# Mutating an antibody Fv against bacterial acylphosphatase

The target was a bacterial acylphosphatase, a small enzyme that hydrolyzes acyl phosphates. The site lay mainly on its β-sheet and adjoining loops.

Target sequence: METRCYTVTGRVQGVGFRFTARQTARKLEIKGWVRNNPDGSVTVLAHAERHALDALESFLQRGPYGARVDGVDVEIVENTDVGEEFHVRH

Starting Fv: VH: EVKLQESGPSLVKPSQTLSLTCSVTGDSITSGSWSWIRQFPGNRLEYMGFVNYNGKALYNPSLKSRISITRDTSKNQYYLDLNSVTTEDTAVYYCANNSLRYWGQGTTVTVSS VL: DIELTQSPATLSVTPGNSVSISCRASQSLELSPDLVRLFWYQQKSHESPRLLIKYRNQLLSGIPSRFSGSGSGTDFTLSINSVETEDLAVYFCQQRLITLATFGGGTKLEIK

This is the structural model for those sequences.
Amino acid sequence: METRCYTVTGRVQGVGFRFTARQTARKLEIKGWVRNNPDGSVTVLAHAERHALDALESFLQRGPYGARVDGVDVEIVENTDVGEEFHVRH
Amino acid sequence: EVKLQESGPSLVKPSQTLSLTCSVTGDSITSGSWSWIRQFPGNRLEYMGFVNYNGKALYNPSLKSRISITRDTSKNQYYLDLNSVTTEDTAVYYCANNSLRYWGQGTTVTVSS
Amino acid sequence: DIELTQSPATLSVTPGNSVSISCRASQSLELSPDLVRLFWYQQKSHESPRLLIKYRNQLLSGIPSRFSGSGSGTDFTLSINSVETEDLAVYFCQQRLITLATFGGGTKLEIK
């Protein structure tokens, strides 16, 4: 189990990214959240086993239909309250 | 262990293009994103932009018409080009990984006639 | 664009005393209560910046425990308990709420 904080850049807002990320995360039993940032990027906080996080990361690098993902940066974070489920944060 | 080292000219004339190279060892540049930062006389730091693992770049809007950050994955290097420089571009230039955890030593560039 | 305002610009301190350096952001840097994208750097003369504290209050391995970070929302503090002569440096805050980082103007710590 670990917690990863992703920053996704590109044309990634207004294309269903947060909704599709939540669907993917819930299918993988990942806890955390996804949020649009003021600069057009998206932050994803995810807590799960490494194999589930690797699967989510593969989705983030591709993005949903209609998105153009220019990059996915990742950091390992500690002592973070991720909650019990995966949800969209505003 | 990731190490970064800047190289390039220390003196550039006004209106020319400032071109710098960052050589990365200890990691492949295709596995991450890589930044350029500069520090003006008087200590002010300015984040200039980065190139991501896909080779696409995002720039500080104040530099957007003048800046280019590119890479050569076969040499494990990435580059800064800053066009149409003035004396106000005189600074120490740093390369760093995108999380700004690992920095190069910095290279001083003076823009002067 | 997110502006960071540091104060004071310069501190002079006798070794053994404690200091605090303020960083104020033009907007909240909190993604969650436990995830605040505010970072502190130390820069000694003729060196590149050195990361001290990530995510407001997470001390990097190898950094002395006399350094600590605190704050919430828009207001953040770097504290140095019992300053030592080796702490002579300029200190910067840096935000990464958005993709492009910005830095505070720096605080120069001088030793009396």
């Amino acid at each position: 189990m670990e917690t990863r904080c992703y920053t996704v850049t590109g044309r990634v807002q207004g294309v269903g990214f947060r909704f599709t990320a939540r669907q993917t995360a819930r299918k993988l039993e990942i806890k955390g959240w996804v949020r649009n940032n003021p600069d057009g990027s998206v932050t994803v906080l995810a807590h799960a086993e490494r194999h589930a996080l690797d699967a989510l990361e593969s989705f983030l690098q591709r993005g949903p239909y209609g998105a153009r993902v220019d990059g996915v940066d990742v950091e390992i974070v500690e002592n973070t309250d991720v909650g019990e489920e995966f949800h969209v944060r505003h | 262990e990731v190490k970064l080292q800047e190289s390039g000219p220390s003196l550039v004339k006004p209106s020319q293009t400032l071109s710098l190279t960052c050589s990365v060892t200890g990691d492949s540049i295709t596995s991450g994103s890589w930044s350029w930062i500069r520090q003006f006389p008087g200590n002010r730091l300015e984040y200039m932009g980065f190139v991501n693992y896909n080779g696409k770049a995002l720039y500080n809007p104040s530099l957007k018409s003048r800046i280019s950050i590119t890479r050569d994955t076969s040499k494990n290097q990435y580059y800064l080009d800053l066009n149409s420089v003035t004396t106000e571009d005189t600074a120490v230039y740093y390369c760093a990984n995108n999380s700004l955890r690992y920095w190069g030593q910095g290279t001083t560039v003076t823009v002067s006639s | 664009d997110i502006e960071l305002t540091q104060s004071p610009a310069t501190l002079s301190v006798t070794p053994g005393n404690s200091v605090s350096i303020s960083c104020r952001a033009s907007q909240s840097l909190e993604l969650s209560p436990d995830l605040v994208r505010l970072f502190w750097y130390q820069q000694k003369s003729h060196e590149s910046p050195r990361l001290l504290i990530k995510y407001r209050n997470q001390l990097l391995s190898g950094i002395p425990s006399r350094f600590s970070g605190s704050g919430s929302g828009t207001d953040f503090t770097l504290s140095i308990n019992s300053v030592e002569t080796e702490d002579l440096a300029v200190y910067f805050c840096q935000q990464r709420l958005i993709t492009l980082a910005t830095f505070g103007g720096g605080t120069k710590l001088e030793i009396k």

Numbering is sequential within each chain, and "heavy" and "light" mark antibody residues. Every structure and outcome here came from a computer's prediction of the interface, with nothing measured at the bench. Each candidate was built on the baseline, the best design so far.

## Light Lys37 and Thr98

With lysine in place of light Arg37 and threonine in place of light Ile98, predicted affinity decreased. Neither this candidate nor the starting Fv docked convincingly, so contacts offered no explanation.

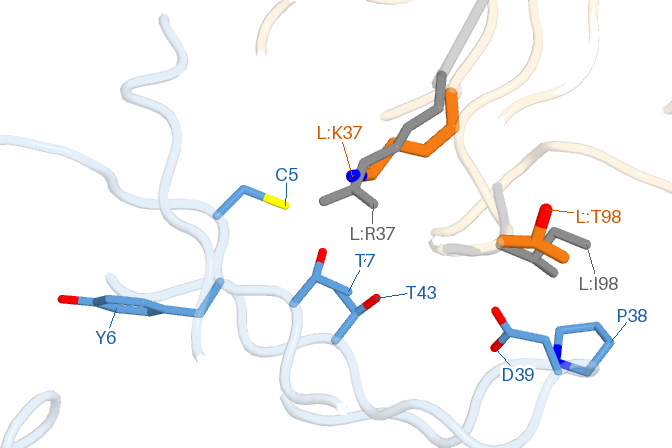
Light Lys37 and Thr98 (orange, with old side chains gray) are shown with target Cys5, Thr7 and Asp39 (blue). These views use one predicted model apiece and draw its polar contacts as dashes; the discussion ignores those that don't recur across predictions.

## Light Gln37, Thr98 and Ile100

Glutamine in place of light Arg37, threonine in place of light Ile98 and isoleucine in place of light Leu100 were disfavored by the calculation. Placement remained uncertain, and the starting Fv stayed the baseline.

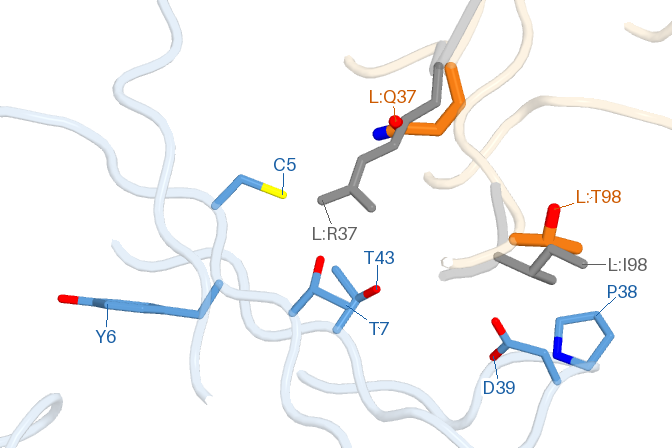
Light Gln37 and Thr98 appear with target Cys5, Thr7 and Asp39.

## Heavy Ser53, light Met97 and Thr98

Serine in place of heavy Tyr53, methionine in place of light Leu97 and threonine in place of light Ile98 increased predicted affinity and became the baseline. A defined complex emerged, with heavy Ser53 grazing target Gly71 and Val72, light Thr98 brushing target Asp39, and light Met97 lacking a consistent partner. Removing the bulky tyrosine may have let CDR-H2 approach, but no mutation was isolated.

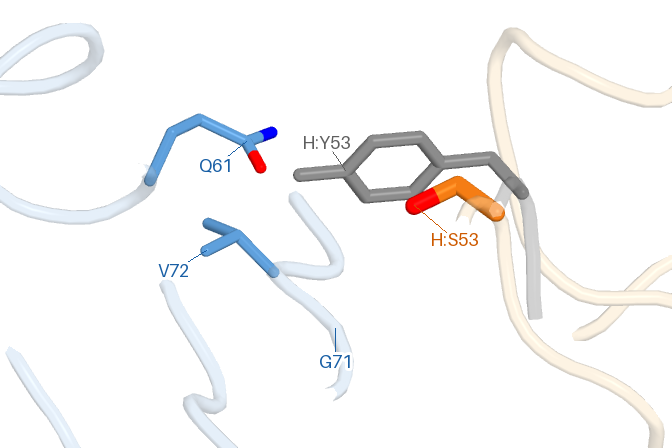
Heavy Ser53 is drawn with target Gln61, Gly71 and Val72.

## Light Asn37 and Trp55

Asparagine in place of light Arg37, with tryptophan in place of light Tyr55, was predicted to be severely damaging. Tyr55 in CDR-L2 had rested against target Glu75 and Val77, while Arg37 had skimmed target Cys5 and Thr7. The candidate no longer docked reliably, perhaps because the larger ring fitted poorly or the positive charge was missed.

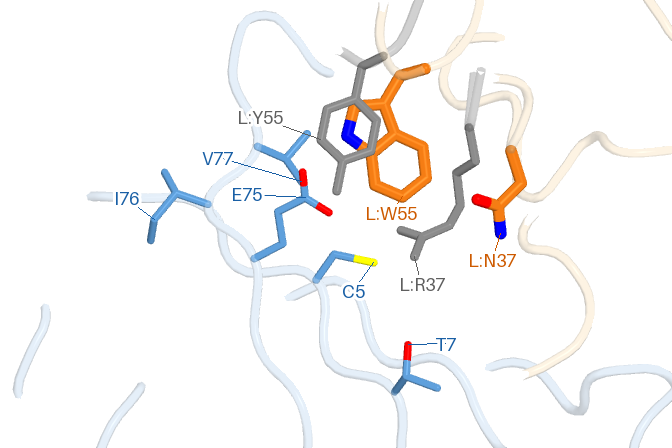
Light Asn37 and Trp55 appear with target Cys5, Thr7, Glu75 and Val77.

## Light Gln32

Glutamine in place of light Ser32 was favored by the calculation and carried forward. This CDR-L1 serine had only just reached target Thr80 and Arg89. The longer amide hydrogen-bonded to target Trp33 and the Asp81 backbone, which plausibly anchored the loop. Light Leu35 also gained packing against target Thr80, and light Arg96 formed a salt bridge with target Glu75.

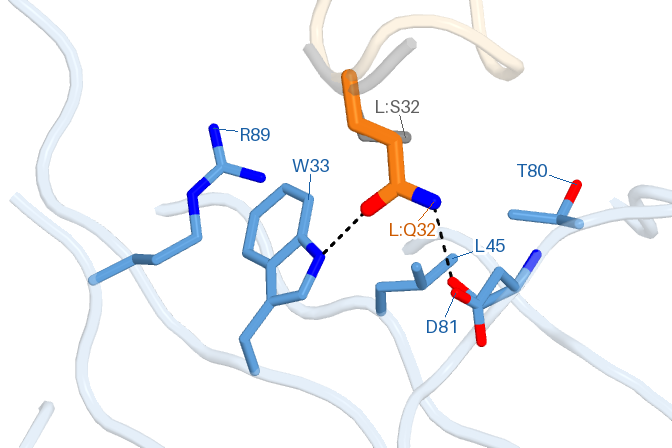
Light Gln32 is shown with target Trp33, Thr80, Asp81 and Arg89.

## Light Tyr99

Predicted affinity fell with tyrosine in place of light Thr99. Both residues lay against target Thr9, but tyrosine lost the backbone and side-chain hydrogen bonds to target Asp39. Its ring was probably too large to keep this part of CDR-L3 close to the aspartate.

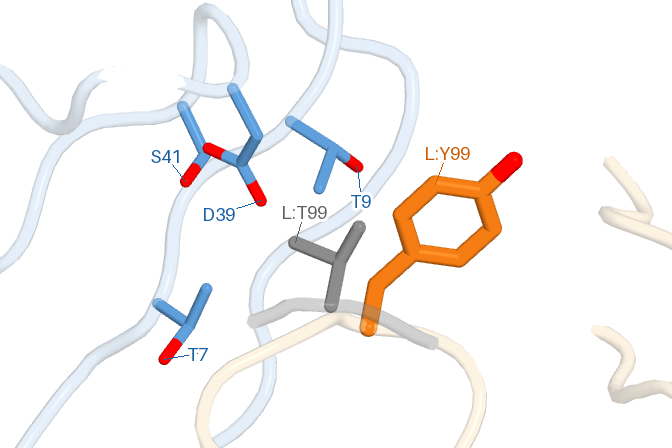
Light Tyr99 appears with target Thr9, Asp39 and Ser41.

## Light Met31, Phe35 and Val99

Methionine in place of light Leu31, phenylalanine in place of light Leu35 and valine in place of light Thr99 were predicted to be advantageous, and all were kept. Met31 gave up a backbone hydrogen bond to target Arg89 but extended its packing from target Trp33 to Arg35 and Thr43. Where Leu35 had met target Val77 and Thr80, Phe35 covered target Cys5, Trp33, Leu45 and Val77. Val99, lacking a hydroxyl, retained only the backbone bond to target Asp39. Fuller burial of the hydrophobic patch probably outweighed the lost bonds.

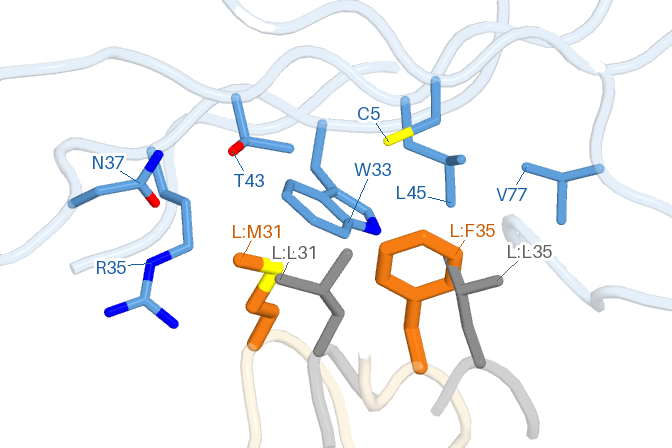
Light Met31 and Phe35 are drawn with target Cys5, Trp33, Arg35, Leu45 and Val77.

## Light Leu32 and His100

Leucine in place of light Gln32 and histidine in place of light Leu100 sharply decreased predicted affinity. Leu32 leaned on target Trp33 and Arg89 but could not reproduce glutamine's hydrogen bonds. Light position 100 stayed in marginal contact with target Asp39, while light Val99 slipped off target Thr9. The missing hydrogen bonds were a likely cause, although histidine may have contributed.

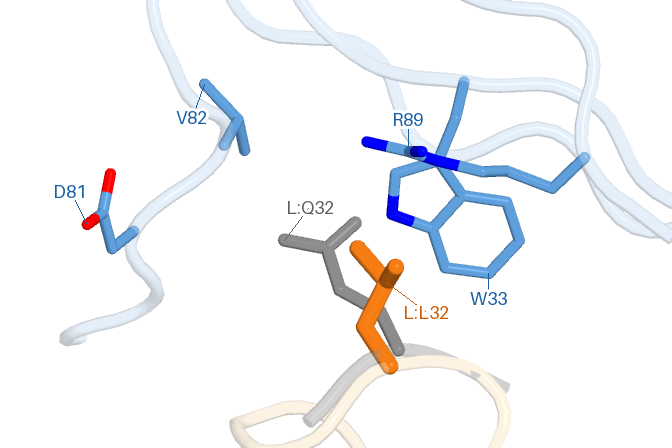
Light Leu32 is shown with target Trp33, Asp81 and Arg89.

## Light Ser32 and Thr99

Two reversions, serine in place of light Gln32 and threonine in place of light Val99, raised predicted affinity and set a new baseline. Serine now hydrogen-bonded to target Trp33 and nestled against it and Arg89, while threonine recovered the side-chain bond to target Asp39. Hydrogen bonds to target Thr7 and Asp73 disappeared elsewhere. Light Met31 and Phe35 may have repositioned CDR-L1 so that a short polar residue sufficed.

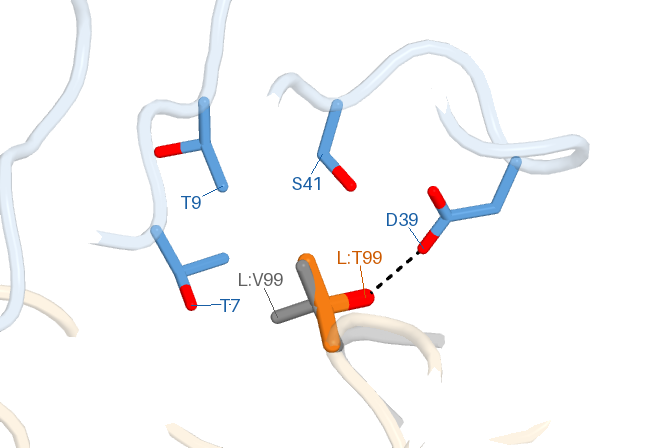
Light Thr99 appears with target Thr7, Thr9 and Asp39.

## Heavy Ser52, light Asn34 and Ala55

Serine in place of heavy Asn52, asparagine in place of light Asp34 and alanine in place of light Tyr55 were disfavored in the prediction. Ser52 lost the hydrogen bond to the target Asp70 backbone. Ala55 surrendered both the bond to target Glu75 and the packing against Val77, while light position 34 remained peripheral. New bonds from heavy Ser33 and Asn54 apparently did not compensate.

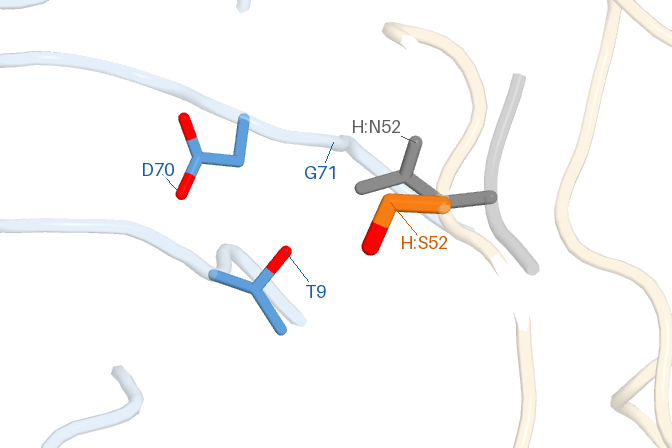
Heavy Ser52 is drawn with target Thr9, Asp70 and Gly71.

## Heavy His52, Lys54 and Tyr99

With histidine in place of heavy Asn52, lysine in place of heavy Asn54 and tyrosine in place of heavy Ser99, predicted affinity dropped steeply. Both asparagines had hydrogen-bonded to the target Asp70 backbone. His52 bonded instead to target Thr9, and Lys54 to the backbones of target Gln61 and Val69, while Tyr99 lay along target Asp73 to Glu75. Light Ser32 lost its bond to target Trp33, and light Arg37 its salt bridge to target Glu75, suggesting that the added bulk shifted the whole Fv.

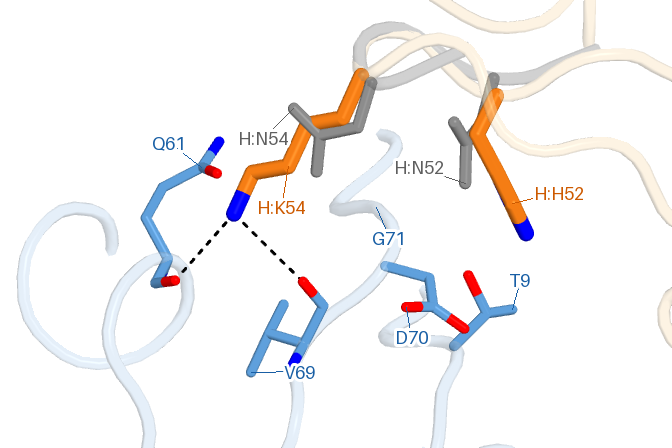
Heavy His52 and Lys54 appear with target Thr9, Gln61, Val69 and Asp70.

## Light Leu35 and Leu97

Leucine in place of both light Phe35 and light Met97 was strongly disfavored by the calculation. Of the broad patch under phenylalanine, Leu35 reached only target Trp33, while Leu97 gained contact with target Pro38. Uncovering the hydrophobic patch seemed the likelier cost.

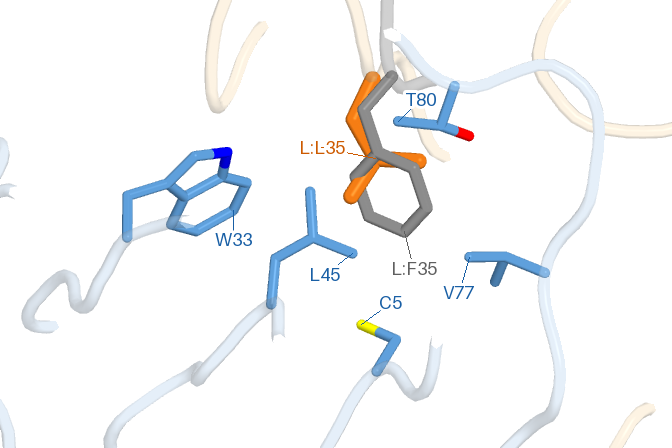
Light Leu35 is shown with target Cys5, Trp33, Leu45 and Val77.

## Heavy Val32 and Arg99, light Val35

Valine in place of heavy Gly32, arginine in place of heavy Ser99 and valine in place of light Phe35 were predicted to be highly damaging. No dependable complex formed. The heavy positions had made little or no contact, so suspicion again fell on losing the ring, though their added bulk could also have interfered.

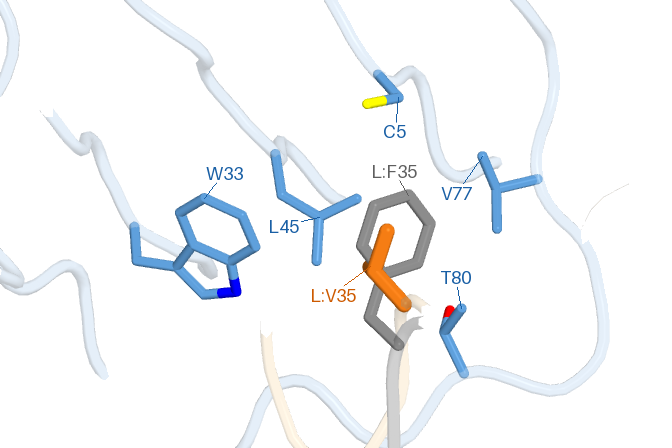
Light Val35 appears with target Cys5, Trp33, Leu45 and Val77.

## Heavy Ala32 and Glu98

Alanine in place of heavy Gly32 and glutamate in place of heavy Asn98 produced a large decrease in predicted affinity. Ala32, like glycine, had no lasting contact. In CDR-H3, Asn98 had brushed target Asp73, and Glu98 pressed a negative charge against that carboxylate, making repulsion the probable explanation.

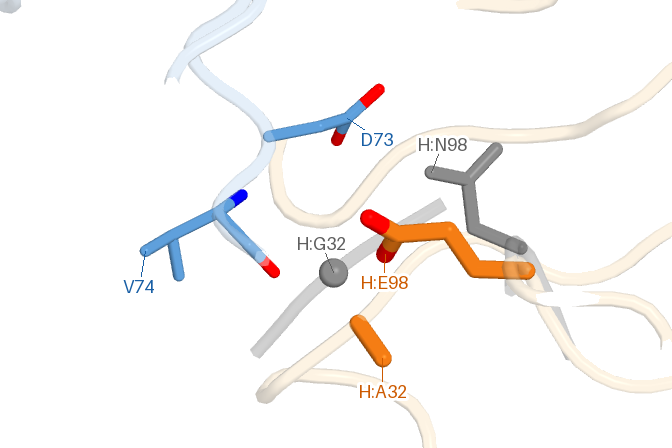
Heavy Ala32 and Glu98 are drawn with target Asp73 and Val74.

## Light Lys37, Val97 and Val99

Lysine in place of light Arg37, with valine in place of both light Met97 and light Thr99, increased predicted affinity and was retained. Lys37 lost arginine's salt bridge to target Glu75. Val97 settled against target Pro38, whereas methionine had made only glancing contacts. Val99 traded the side-chain bond to target Asp39 for packing against target Thr9, and the backbones of light Glu30 and Met31 gained bonds to target Arg35. A closer fit of both loops may have offset the polar losses.

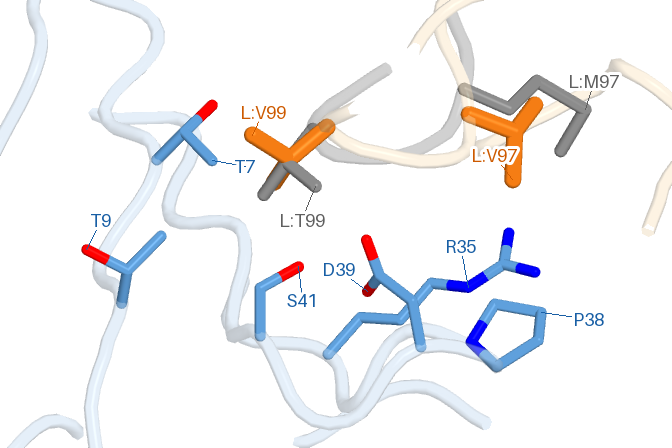
Light Val97 and Val99 appear with target Thr9, Arg35, Pro38 and Asp39.

## The best design

That last candidate was the best overall, with predicted affinity far above the start. It carried heavy Ser53 and light Met31, Phe35, Lys37, Val97, Thr98 and Val99.

Final Fv: VH: EVKLQESGPSLVKPSQTLSLTCSVTGDSITSGSWSWIRQFPGNRLEYMGFVNSNGKALYNPSLKSRISITRDTSKNQYYLDLNSVTTEDTAVYYCANNSLRYWGQGTTVTVSS VL: DIELTQSPATLSVTPGNSVSISCRASQSLEMSPDFVKLFWYQQKSHESPRLLIKYRNQLLSGIPSRFSGSGSGTDFTLSINSVETEDLAVYFCQQRVTVLATFGGGTKLEIK

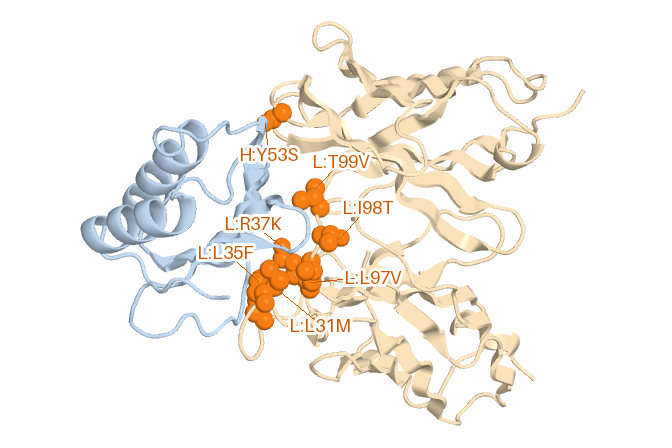
The final complex shows the target in pale blue and the Fv in pale orange, with mutated side chains as orange spheres.

## What this target wanted

The predictions favored covering the hydrophobic patch around target Trp33 with phenylalanine at light 35, supported by methionine at light 31 and a hydrogen-bonding side chain at light 32. Compact residues at light 97 to 99 suited target Pro38, Asp39 and Thr9. Either valine or threonine at light 99 preserved the backbone bond to target Asp39.

Along the target's acidic edge, the favored design used polar or positive partners: heavy Asn52, Asn54 and Lys56 for target Asp70, heavy Ser33 for target Asp73, and light Tyr55 and Arg96 for target Glu75.

The calculation disfavored tyrosine at light 99. Combined mutations also argued, less directly, against shrinking light Phe35, replacing light Tyr55, making light 32 nonpolar, enlarging the CDR-H2 asparagines, or placing an acid beside target Asp73.